Designing a minibinder against the thioesterase YigI

The target is YigI, a medium/long-chain acyl-CoA thioesterase from Alphaproteobacteria. The site lies mostly on beta strands and neighbouring loops, where arginines mix with acidic residues and leucines.

Target sequence: MADYLARLEEEMRRPPLHGWLRPQAIRADGSEVEVRLPFRPEFAGGTDPVFVHGGIVAALCDLTAHAAAACAAGTPVPTVTLGVDYLRAAPGVDLRAVGILRKLGRTLARVDVEIFAGDRLVALSRNTFAIPEERP

Starting binder, 83 residues: GKVRIFLTEEVIYDDDGRLFLSTAVLLIVAPRAVLYARVDIDDEGEVTAYLYDAGEDSDSRRFVTLEEAAAAVVDFIERALRE

In silico complex, binder last:
């Protein structure tokens, strides 16, 4: 049995950017991962009302999806595409991201991410990653 | 009221030129509600449809059939236009 949470915790620490973002591993089970991003004023896209910058939301989508894909593929996976649909403004509160592995193929992986503020969905993303070929 | 409709489509082929996944997203924005409807088709022809209906008071998200997604889209638009 793989320790999926420990792998997610490593993915939340390993990239240097995560030292600044400080995402938190919450749960993982091989097909889903959950990440929390505590709000900080540096993430604000505006200041009356305070909302999370759309670029921070996109970064949370990417890092969450990447962790799901990399853990499933067993190797680092570069991003091919990231598409984010912003459904409503993300208020200046902690965000919760749920990454859901949709398809693991030979050379590509597809992960969806749902972003919540409290119990309200604020964004959805479609994420595609390349899976490097094994050397002969 | 007024309704704005956005459609995005994405077809992904792998490096051998084989279909990996086809996705269409319909985002329908009304003054007090949003409907997100997505259809995925994979290389085996399997169709998955997903709905997220976000209103003033409640949200729902669910996997549905294509027929259910189409009905939900029509119903959403009709409700939004009555306002």
């Amino acid at each position: 049995m793989a320790d999926y949470l420990a792998r997610l915790e490593e993915e939340m620490r390993r990239p240097p950017l995560h030292g600044w973002l400080r995402p938190q591993a919450i749960r993982a089970d091989g097909s889903e991962v959950e990440v929390r991003l505590p709000f900080r004023p540096e993430f604000a896209g505006g200041t009356d009302p305070v909302f999370v910058h759309g670029g921070i939301v996109a970064a949370l989508c990417d890092l969450t999806a990447h962790a799901a894909a990399a853990c499933a593929a067993g190797t680092p996976v570069p991003t091919v595409t990231l598409g984010v649909d912003y459904l409503r403004a993300a208020p200046g509160v902690d965000l919760r991201a749920v990454g859901i592995l949709r398809k693991l193929g030979r050379t590509l992986a597809r992960v969806d991410v749902e972003i919540f503020a409290g119990d309200r969905l604020v964004a959805l993303s479609r994420n595609t990653f390349a899976i490097p070929e094994e050397r002969p | 009221g007024k309704v704005r409709i956005f459609l995005t489509e994405e077809v992904i082929y792998d490096d051998d030129g084989r279909l990996f996944l086809s996705t269409a997203v319909l985002l329908i924005v009304a003054p007090r509600a949003v409907l997100y409807a997505r259809v995925d088709i994979d290389d085996e022809g399997e169709v998955t449809a997903y709905l997220y209906d976000a209103g003033e008071d409640s949200d729902s998200r669910r996997f549905v059939t294509l027929e259910e997604a189409a009905a939900a889209v029509v119903d959403f638009i009709e409700r939004a236009l009555r306002e």

All structures and binding changes described here are computed predictions, not experimental observations. Each variant carries one or more replacements in the binder and is compared with the template, the best design so far.

Is it true that Y13F+Y36V would leave binding unaffected?

Prediction: No, binding is expected to drop sharply. In the template, binder Tyr13 grazes target Leu108, while binder Tyr36, on strand 3, rests against target Asp85 and Leu124. The variant cannot be placed reliably. Valine may be too short to cover that patch, though the two replacements cannot be judged separately.

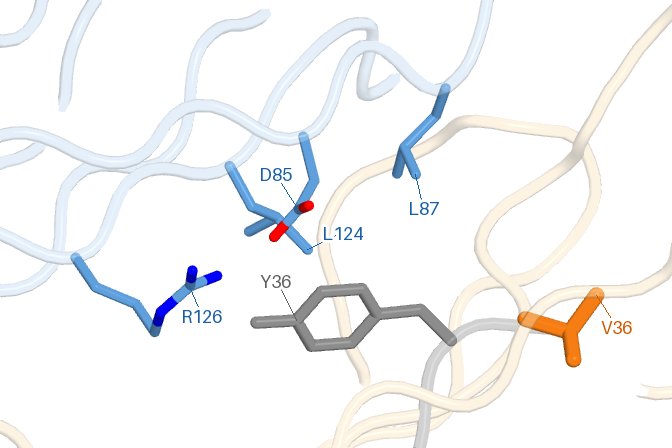
Y36V is laid onto the template's pose, with the old side chain gray, the new one orange, and target Asp85, Leu87, Leu124 and Arg126 blue. In every panel, a dashed line is a polar contact in that particular model; the description keeps to bonds found in a majority of the models.

Suppose F20V+L27F is introduced. What happens to binding?

Prediction: Modelled binding decreases. Binder Phe20, on strand 2, lies against target Lys103, Leu108, Ala109 and Arg110, with a backbone hydrogen bond to Lys103. Valine keeps only the Leu108 contact. Binder Phe27 meets target Leu87 more fully than leucine does, but apparently cannot make up for the missing ring at position 20.

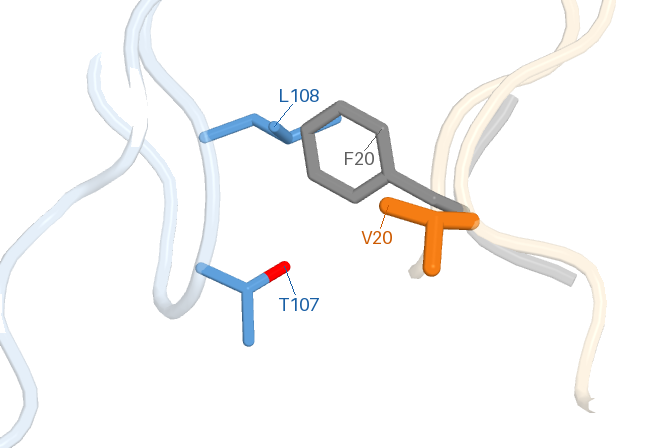
F20V is shown near target Thr107 and Leu108, with the old binder laid onto the new pose.

Would the F20Y+R38W variant outcompete the template for the target?

Prediction: No, it would plausibly lose by a wide margin. Binder Arg38, on strand 3, forms a salt bridge with target Asp112 that tryptophan cannot make, and tyrosine adds a hydroxyl to the closely packed ring at binder position 20. Either could be harmful, and no dependable pose emerges to tell them apart.

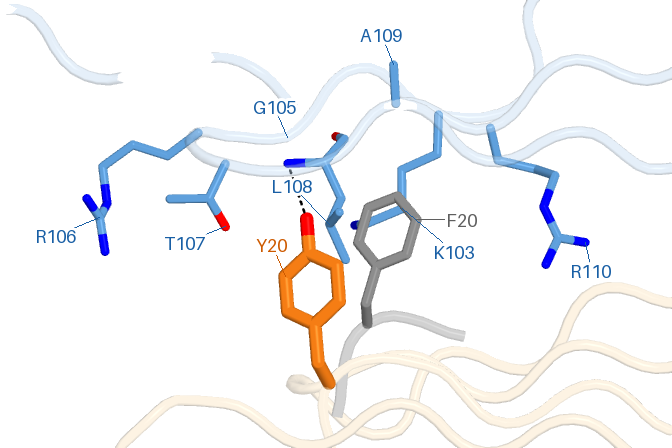
F20Y is shown beside target Lys103, Leu108, Ala109 and Arg110.

Would the F20Y+Y52E variant bind better or worse than the template?

Prediction: Far worse, with the computed placement again uncertain. Binder Tyr52, on strand 4, normally leans on target Leu121, a nonpolar partner poorly suited to glutamate. The recurrence of F20Y also casts suspicion on that hydroxyl, without isolating its effect.

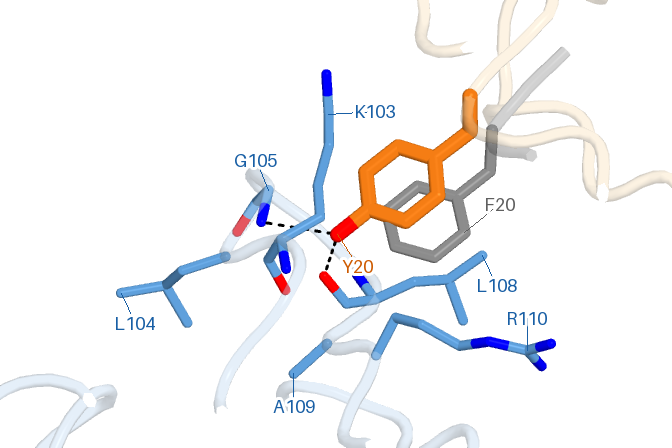
F20Y is shown with target Lys103, Leu104, Leu108 and Arg110.

Is binding increased, decreased or unchanged by Y36H?

Prediction: Increased in the model, and this variant becomes the template. Binder His36 keeps tyrosine's packing against target Asp85 and Leu124, adds a hydrogen bond to Asp85 and reaches target Leu87. In this setting, a compact polar ring seems to suit a patch where a carboxylate sits among leucines.

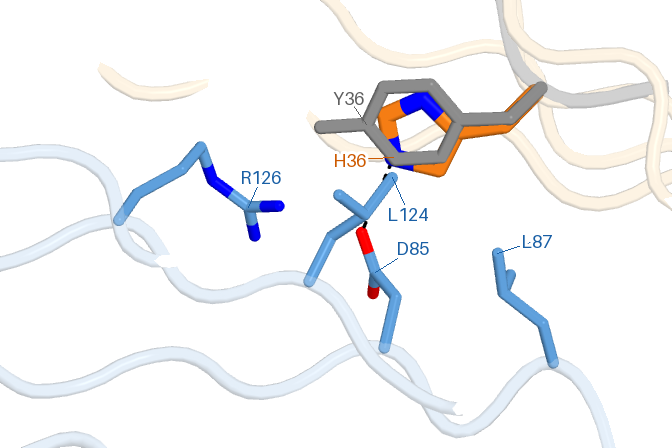
Y36H is shown with target Asp85, Leu87, Leu124 and Arg126.

How does E10I change affinity for the target?

Prediction: It probably lowers affinity greatly. Binder Glu10, on strand 1, hydrogen-bonds to target Thr81 and forms a salt bridge with target Arg110. Isoleucine can do neither, and the variant has no trustworthy pose. Since this is the only replacement, the carboxylate looks like an anchor for the interface.

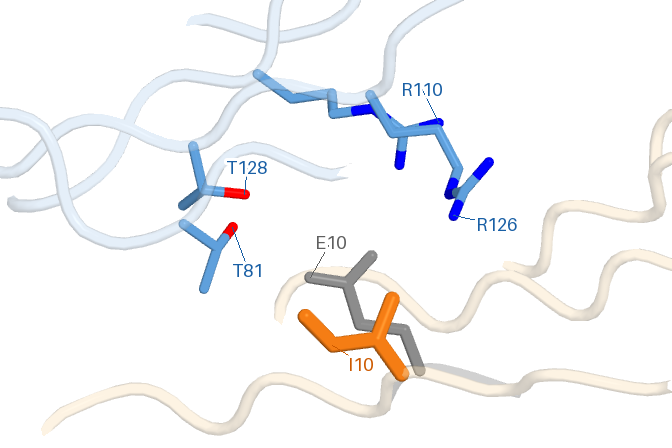
E10I is shown with target Thr81, Arg110, Arg126 and Thr128.

Is it true that P31E+A54S would leave binding unaffected?

Prediction: No, binding is expected to rise, and both replacements join His36 in the template. Binder loop position 31 has no lasting target contact before or after. On strand 4, binder Ala54 touches target Leu87 and makes a backbone hydrogen bond to target Arg88, whereas serine only brushes Arg88. These local changes do not explain the gain. It may arise elsewhere, as binder Tyr52 picks up both partners and binder Thr8 hydrogen-bonds to target Arg126, although other packing on Arg126 is lost.

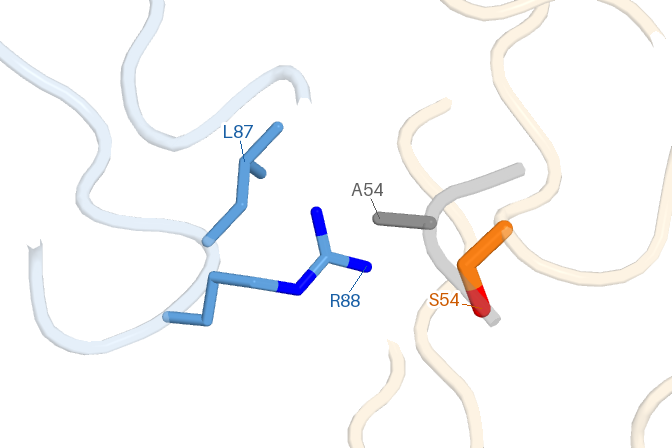
A54S is shown beside target Leu87 and Arg88.

If E56P is introduced, what happens to binding?

Prediction: Computed binding decreases. Binder Glu56 sits in a loop without a regular target partner, and proline only skims target Arg120. Some packing appears elsewhere, but binder Tyr52 loses target Leu87 and Arg88, and binder Thr8 loses target Arg126. Proline restricts the backbone, which may shift how the strands sit.

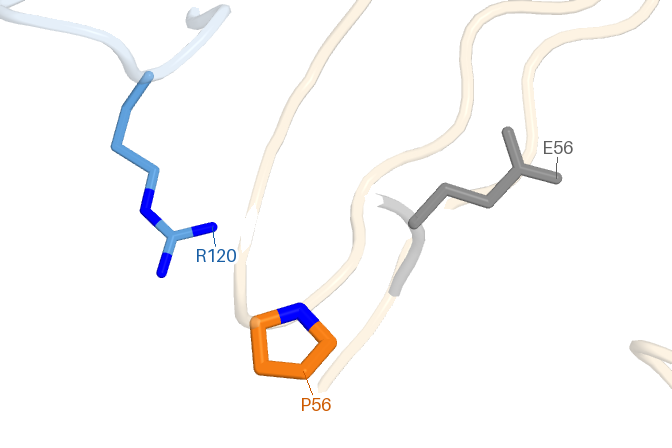
E56P is shown near target Arg120, with the old binder laid onto the new pose.

Would the L21W+H36Y variant outcompete the template?

Prediction: No, plausibly it would lose. Binder Leu21, on strand 2, rests on target Arg110, and tryptophan extends to target Arg102 and Lys103 as well. However, neighbouring binder Phe20 loses its backbone hydrogen bond to Lys103, perhaps displaced by the bulk. Binder Tyr36 retains histidine's packing but not its hydrogen bond to target Asp85, so either replacement could contribute.

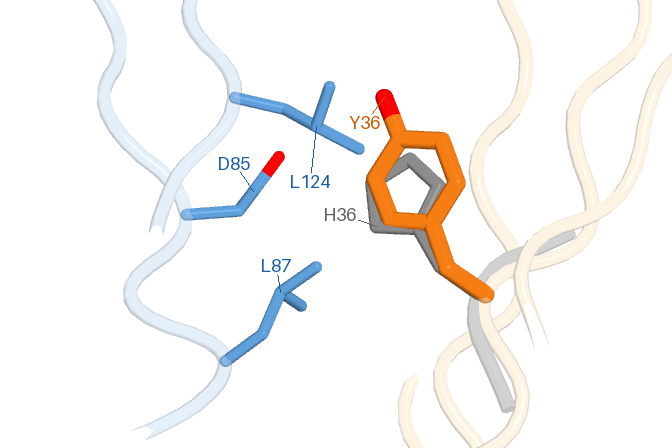
H36Y is shown with target Asp85, Leu87 and Leu124.

Would the D43Y+D59N variant bind better or worse than the template?

Prediction: Worse, as modelled. Binder loop residue Asp43 forms a salt bridge with target Lys103, which tyrosine merely lies against. On strand 5, binder Asn59 keeps contact with target Asp119 while removing a close pairing of negative charges. The lost salt bridge may outweigh that relief, and binder Tyr52 also loses its hydrogen bond to target Arg88.

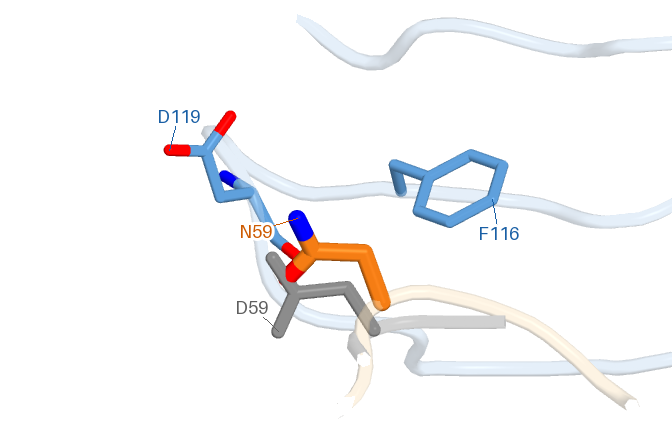
D59N is shown beside target Phe116 and Asp119.

Does T8D+Y50E leave binding increased, decreased or unchanged?

Prediction: Essentially unchanged, so the template stays. On strand 1, binder Asp8 turns a hydrogen bond with target Arg126 into a salt bridge. On strand 4, binder Glu50 trades packing against target Arg102 for a salt bridge, but comes close to target Asp112. That repulsion, and the cost of stripping water from charges, may cancel the gains.

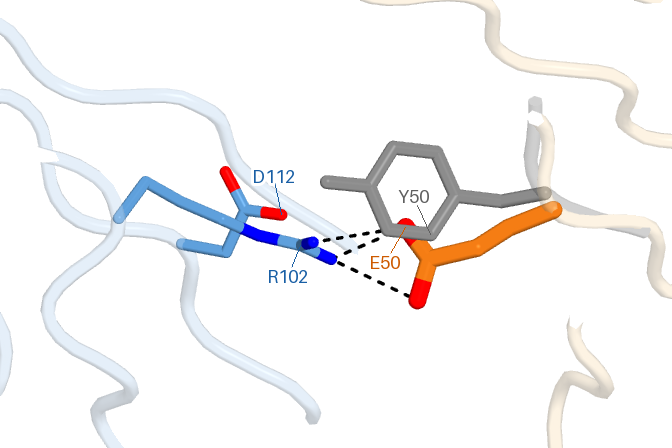
Y50E is shown with target Arg102 and Asp112.

How does H36Y+S54V change affinity for the target?

Prediction: It probably raises affinity, and this variant becomes the template, retaining Glu31. Where binder Ser54 only brushes target Arg88, valine settles against target Leu87, a natural nonpolar match. Binder Tyr36 still covers target Asp85 and Leu124 but gives up histidine's hydrogen bond and Leu87 contact. Binder Tyr52 switches its hydrogen bond from target Arg88 to Glu114. Valine is a plausible source of the gain, but neither replacement is isolated here.

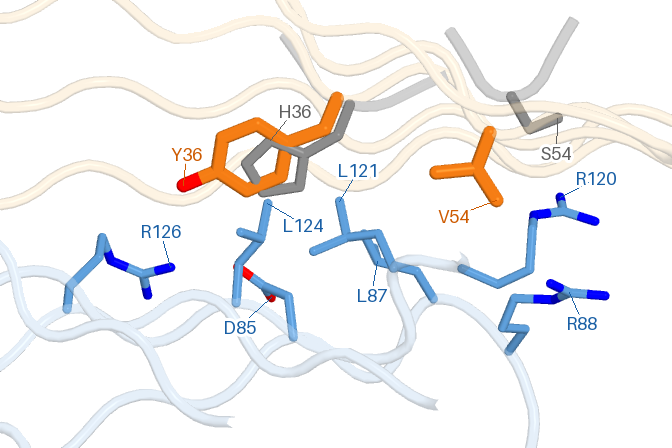
H36Y+S54V is shown with target Asp85, Leu87, Arg88 and Leu124.

Is it true that L21W+T23S would leave binding unaffected?

Prediction: No, binding is expected to drop. On strand 2, binder Ser23 preserves threonine's hydrogen bond to target Arg110. Binder Trp21 again spreads from Arg110 onto target Arg102 and Lys103, and again binder Phe20 loses its backbone hydrogen bond. The repetition suggests that tryptophan gains contact at its neighbour's expense.

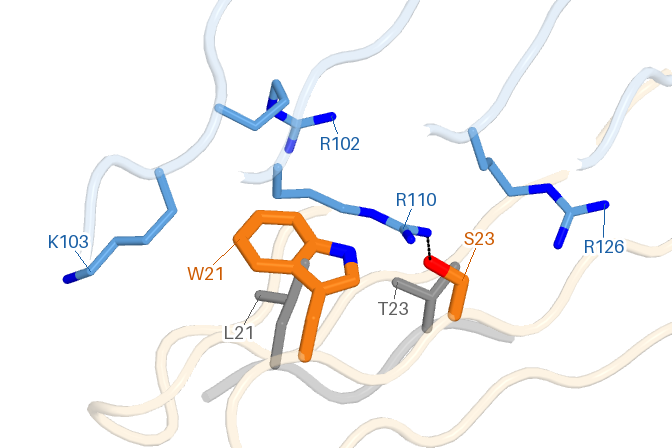
L21W+T23S is shown with target Arg102, Lys103, Arg110 and Arg126.

What happens to binding when Y50R is introduced?

Prediction: Modelled binding stays put, and the template keeps tyrosine. Binder Tyr50 now hydrogen-bonds to target Asp112. Arginine makes a salt bridge there instead, but approaches target Arg102. This mirrors glutamate at the same position: with opposite target charges side by side, either binder charge seems to meet both attraction and repulsion.

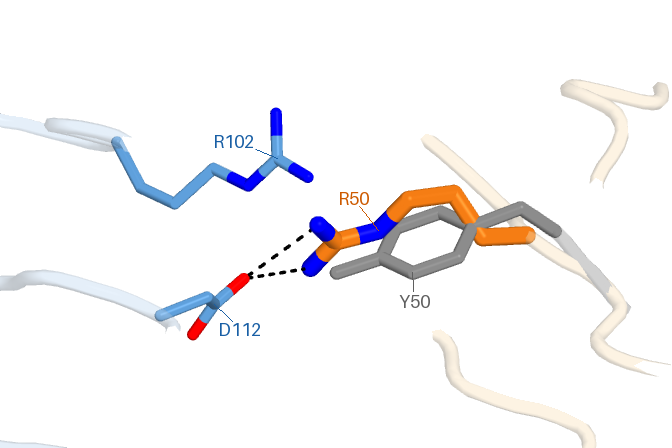
Y50R is shown with target Arg102 and Asp112.

Would the R38Y variant outcompete the template?

Prediction: No, it is expected to lose heavily. Binder Arg38 pairs with target Asp112 and lies against target Arg126, despite the like charge of target Arg110 nearby. Tyrosine makes only glancing contact with target Arg102, Asp112 and Arg126. This lone replacement suggests that a long, positive side chain reaching Asp112 matters even among so many arginines.

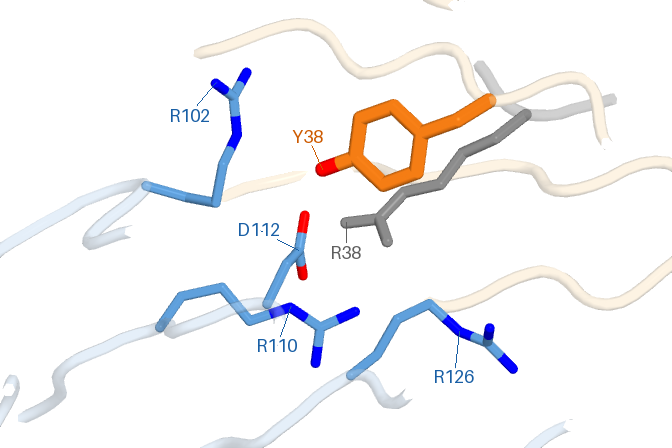
R38Y is shown with target Arg102, Arg110, Asp112 and Arg126.

Would the V29I+D53Y variant bind better or worse than the template?

Prediction: Worse, as computed. Neither binder position, on strands 2 and 4, keeps contact with the target before or after, so direct contacts offer no explanation. The effect may be indirect, since binder Asp59 leaves target Arg120 for a salt bridge with target Arg88.

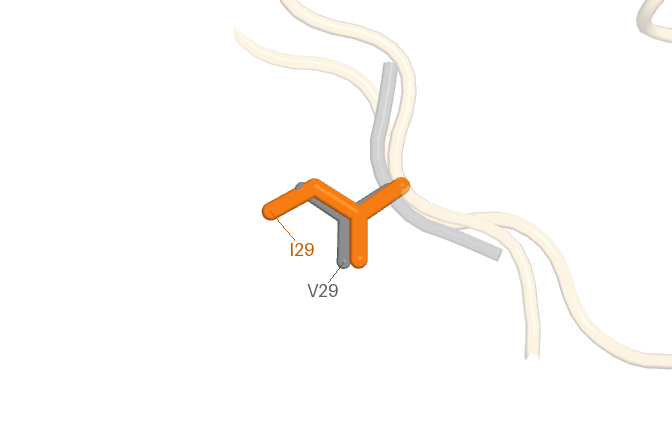
V29I is shown with no target residue near enough to be drawn.

Is binding increased, decreased or unchanged by Y52F+V54I?

Prediction: Greatly decreased in the model. Binder Phe52 still sits against target Glu114, Leu121 and Leu124, but lacks the hydroxyl that hydrogen-bonds to Glu114. Binder Ile54 touches target Leu87 just as valine does. Covering a carboxylate without offering it a partner may be costly, though isoleucine's extra bulk could also contribute.

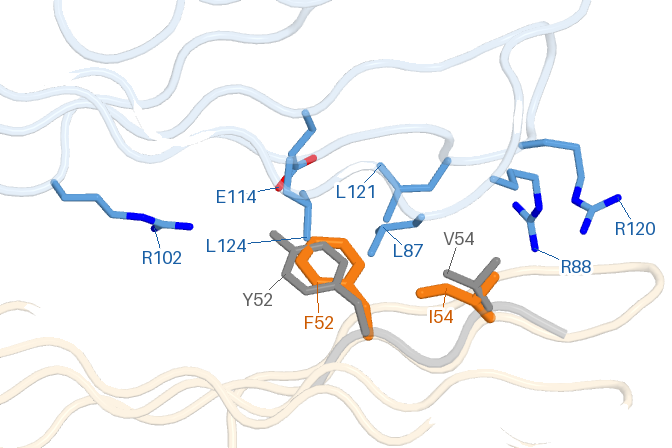
Y52F+V54I is shown with target Leu87, Glu114, Leu121 and Leu124.

How does E10Y+F20Y change affinity for the target?

Prediction: It probably lowers affinity steeply. Binder Tyr10 lies against target Gly83 and Arg126, forfeiting glutamate's salt bridges to target Arg110 and Arg126. Binder Tyr20 touches target Arg110 and Thr128, leaving Lys103, Leu108 and Ala109 behind. Binder Leu21 and Thr23 also lose Arg110, suggesting that much of strand 2 is unseated.

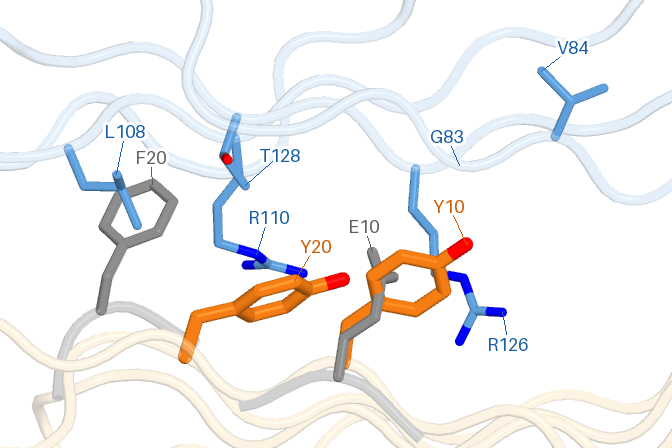
E10Y+F20Y is shown near target Gly83, Arg110, Arg126 and Thr128, with the old binder laid onto the new pose.

Is it true that L27Q+V54E would leave binding unaffected?

Prediction: No, a large drop is expected. Binder Glu54 trades valine's contact with target Leu87 for a salt bridge to target Arg88, and binder Gly55 loses its backbone hydrogen bond to target Arg120. Binder Gln27 presses on Leu87, which Leu27 only grazes. Polar side chains may suit this nonpolar spot too poorly for the salt bridge to compensate.

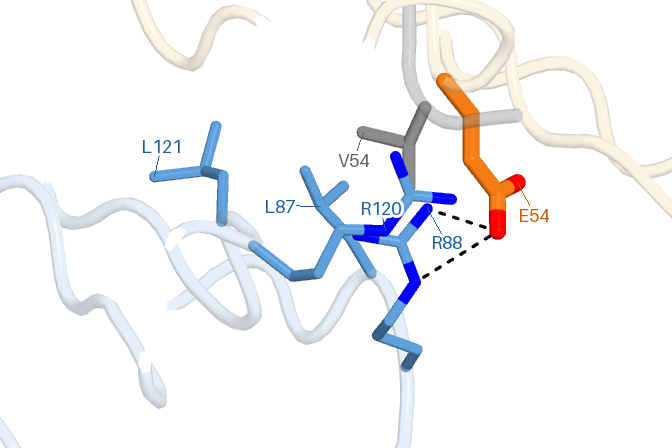
V54E is shown with target Leu87, Arg88, Arg120 and Leu121.

The best design overall is the template produced by H36Y+S54V, which is predicted to bind far better than the start and has a confidently modelled interface. Position 36 has returned to tyrosine, so the net change is just P31E+A54V. Of those two binder residues only Val54 contacts the target, and the contribution of Glu31 is unresolved.

Final sequence: GKVRIFLTEEVIYDDDGRLFLSTAVLLIVAERAVLYARVDIDDEGEVTAYLYDVGEDSDSRRFVTLEEAAAAVVDFIERALRE

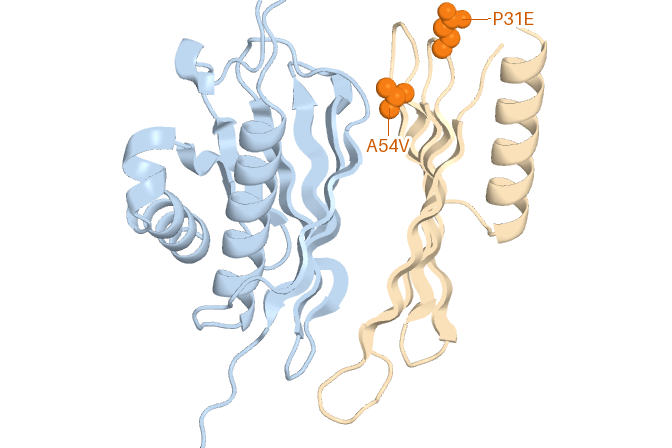
The final complex is shown with the target pale blue, the binder pale orange and the side chains changed by P31E+A54V as orange spheres.

What does this target want from a binder?

The predictions favor precisely placed charges. The clearest cases, each supported by a lone replacement, are binder Glu10 facing target Arg110 and Arg126, and binder Arg38 reaching target Asp112. Paired replacements also point to an acid at binder position 43 for target Lys103.

Around these charges, the predictions favor well-fitted rings and modest nonpolar side chains. Binder position 20 prefers phenylalanine against target Lys103 and Leu108 through Arg110. Binder position 52 suits tyrosine, with its hydroxyl on target Glu114. Binder position 36 takes tyrosine or histidine over target Asp85 and Leu124, and valine at binder position 54 fits target Leu87.

The predictions disfavor removing the charged anchors and, with less certain attribution, valine or tyrosine at binder position 20, tryptophan at 21 and glutamate at 54. Proline at binder position 56 is also unfavorable, and neither charge shows a benefit at 50. Across these variants, adding a salt bridge or a larger side chain does little for predicted binding when an established contact is lost along the way.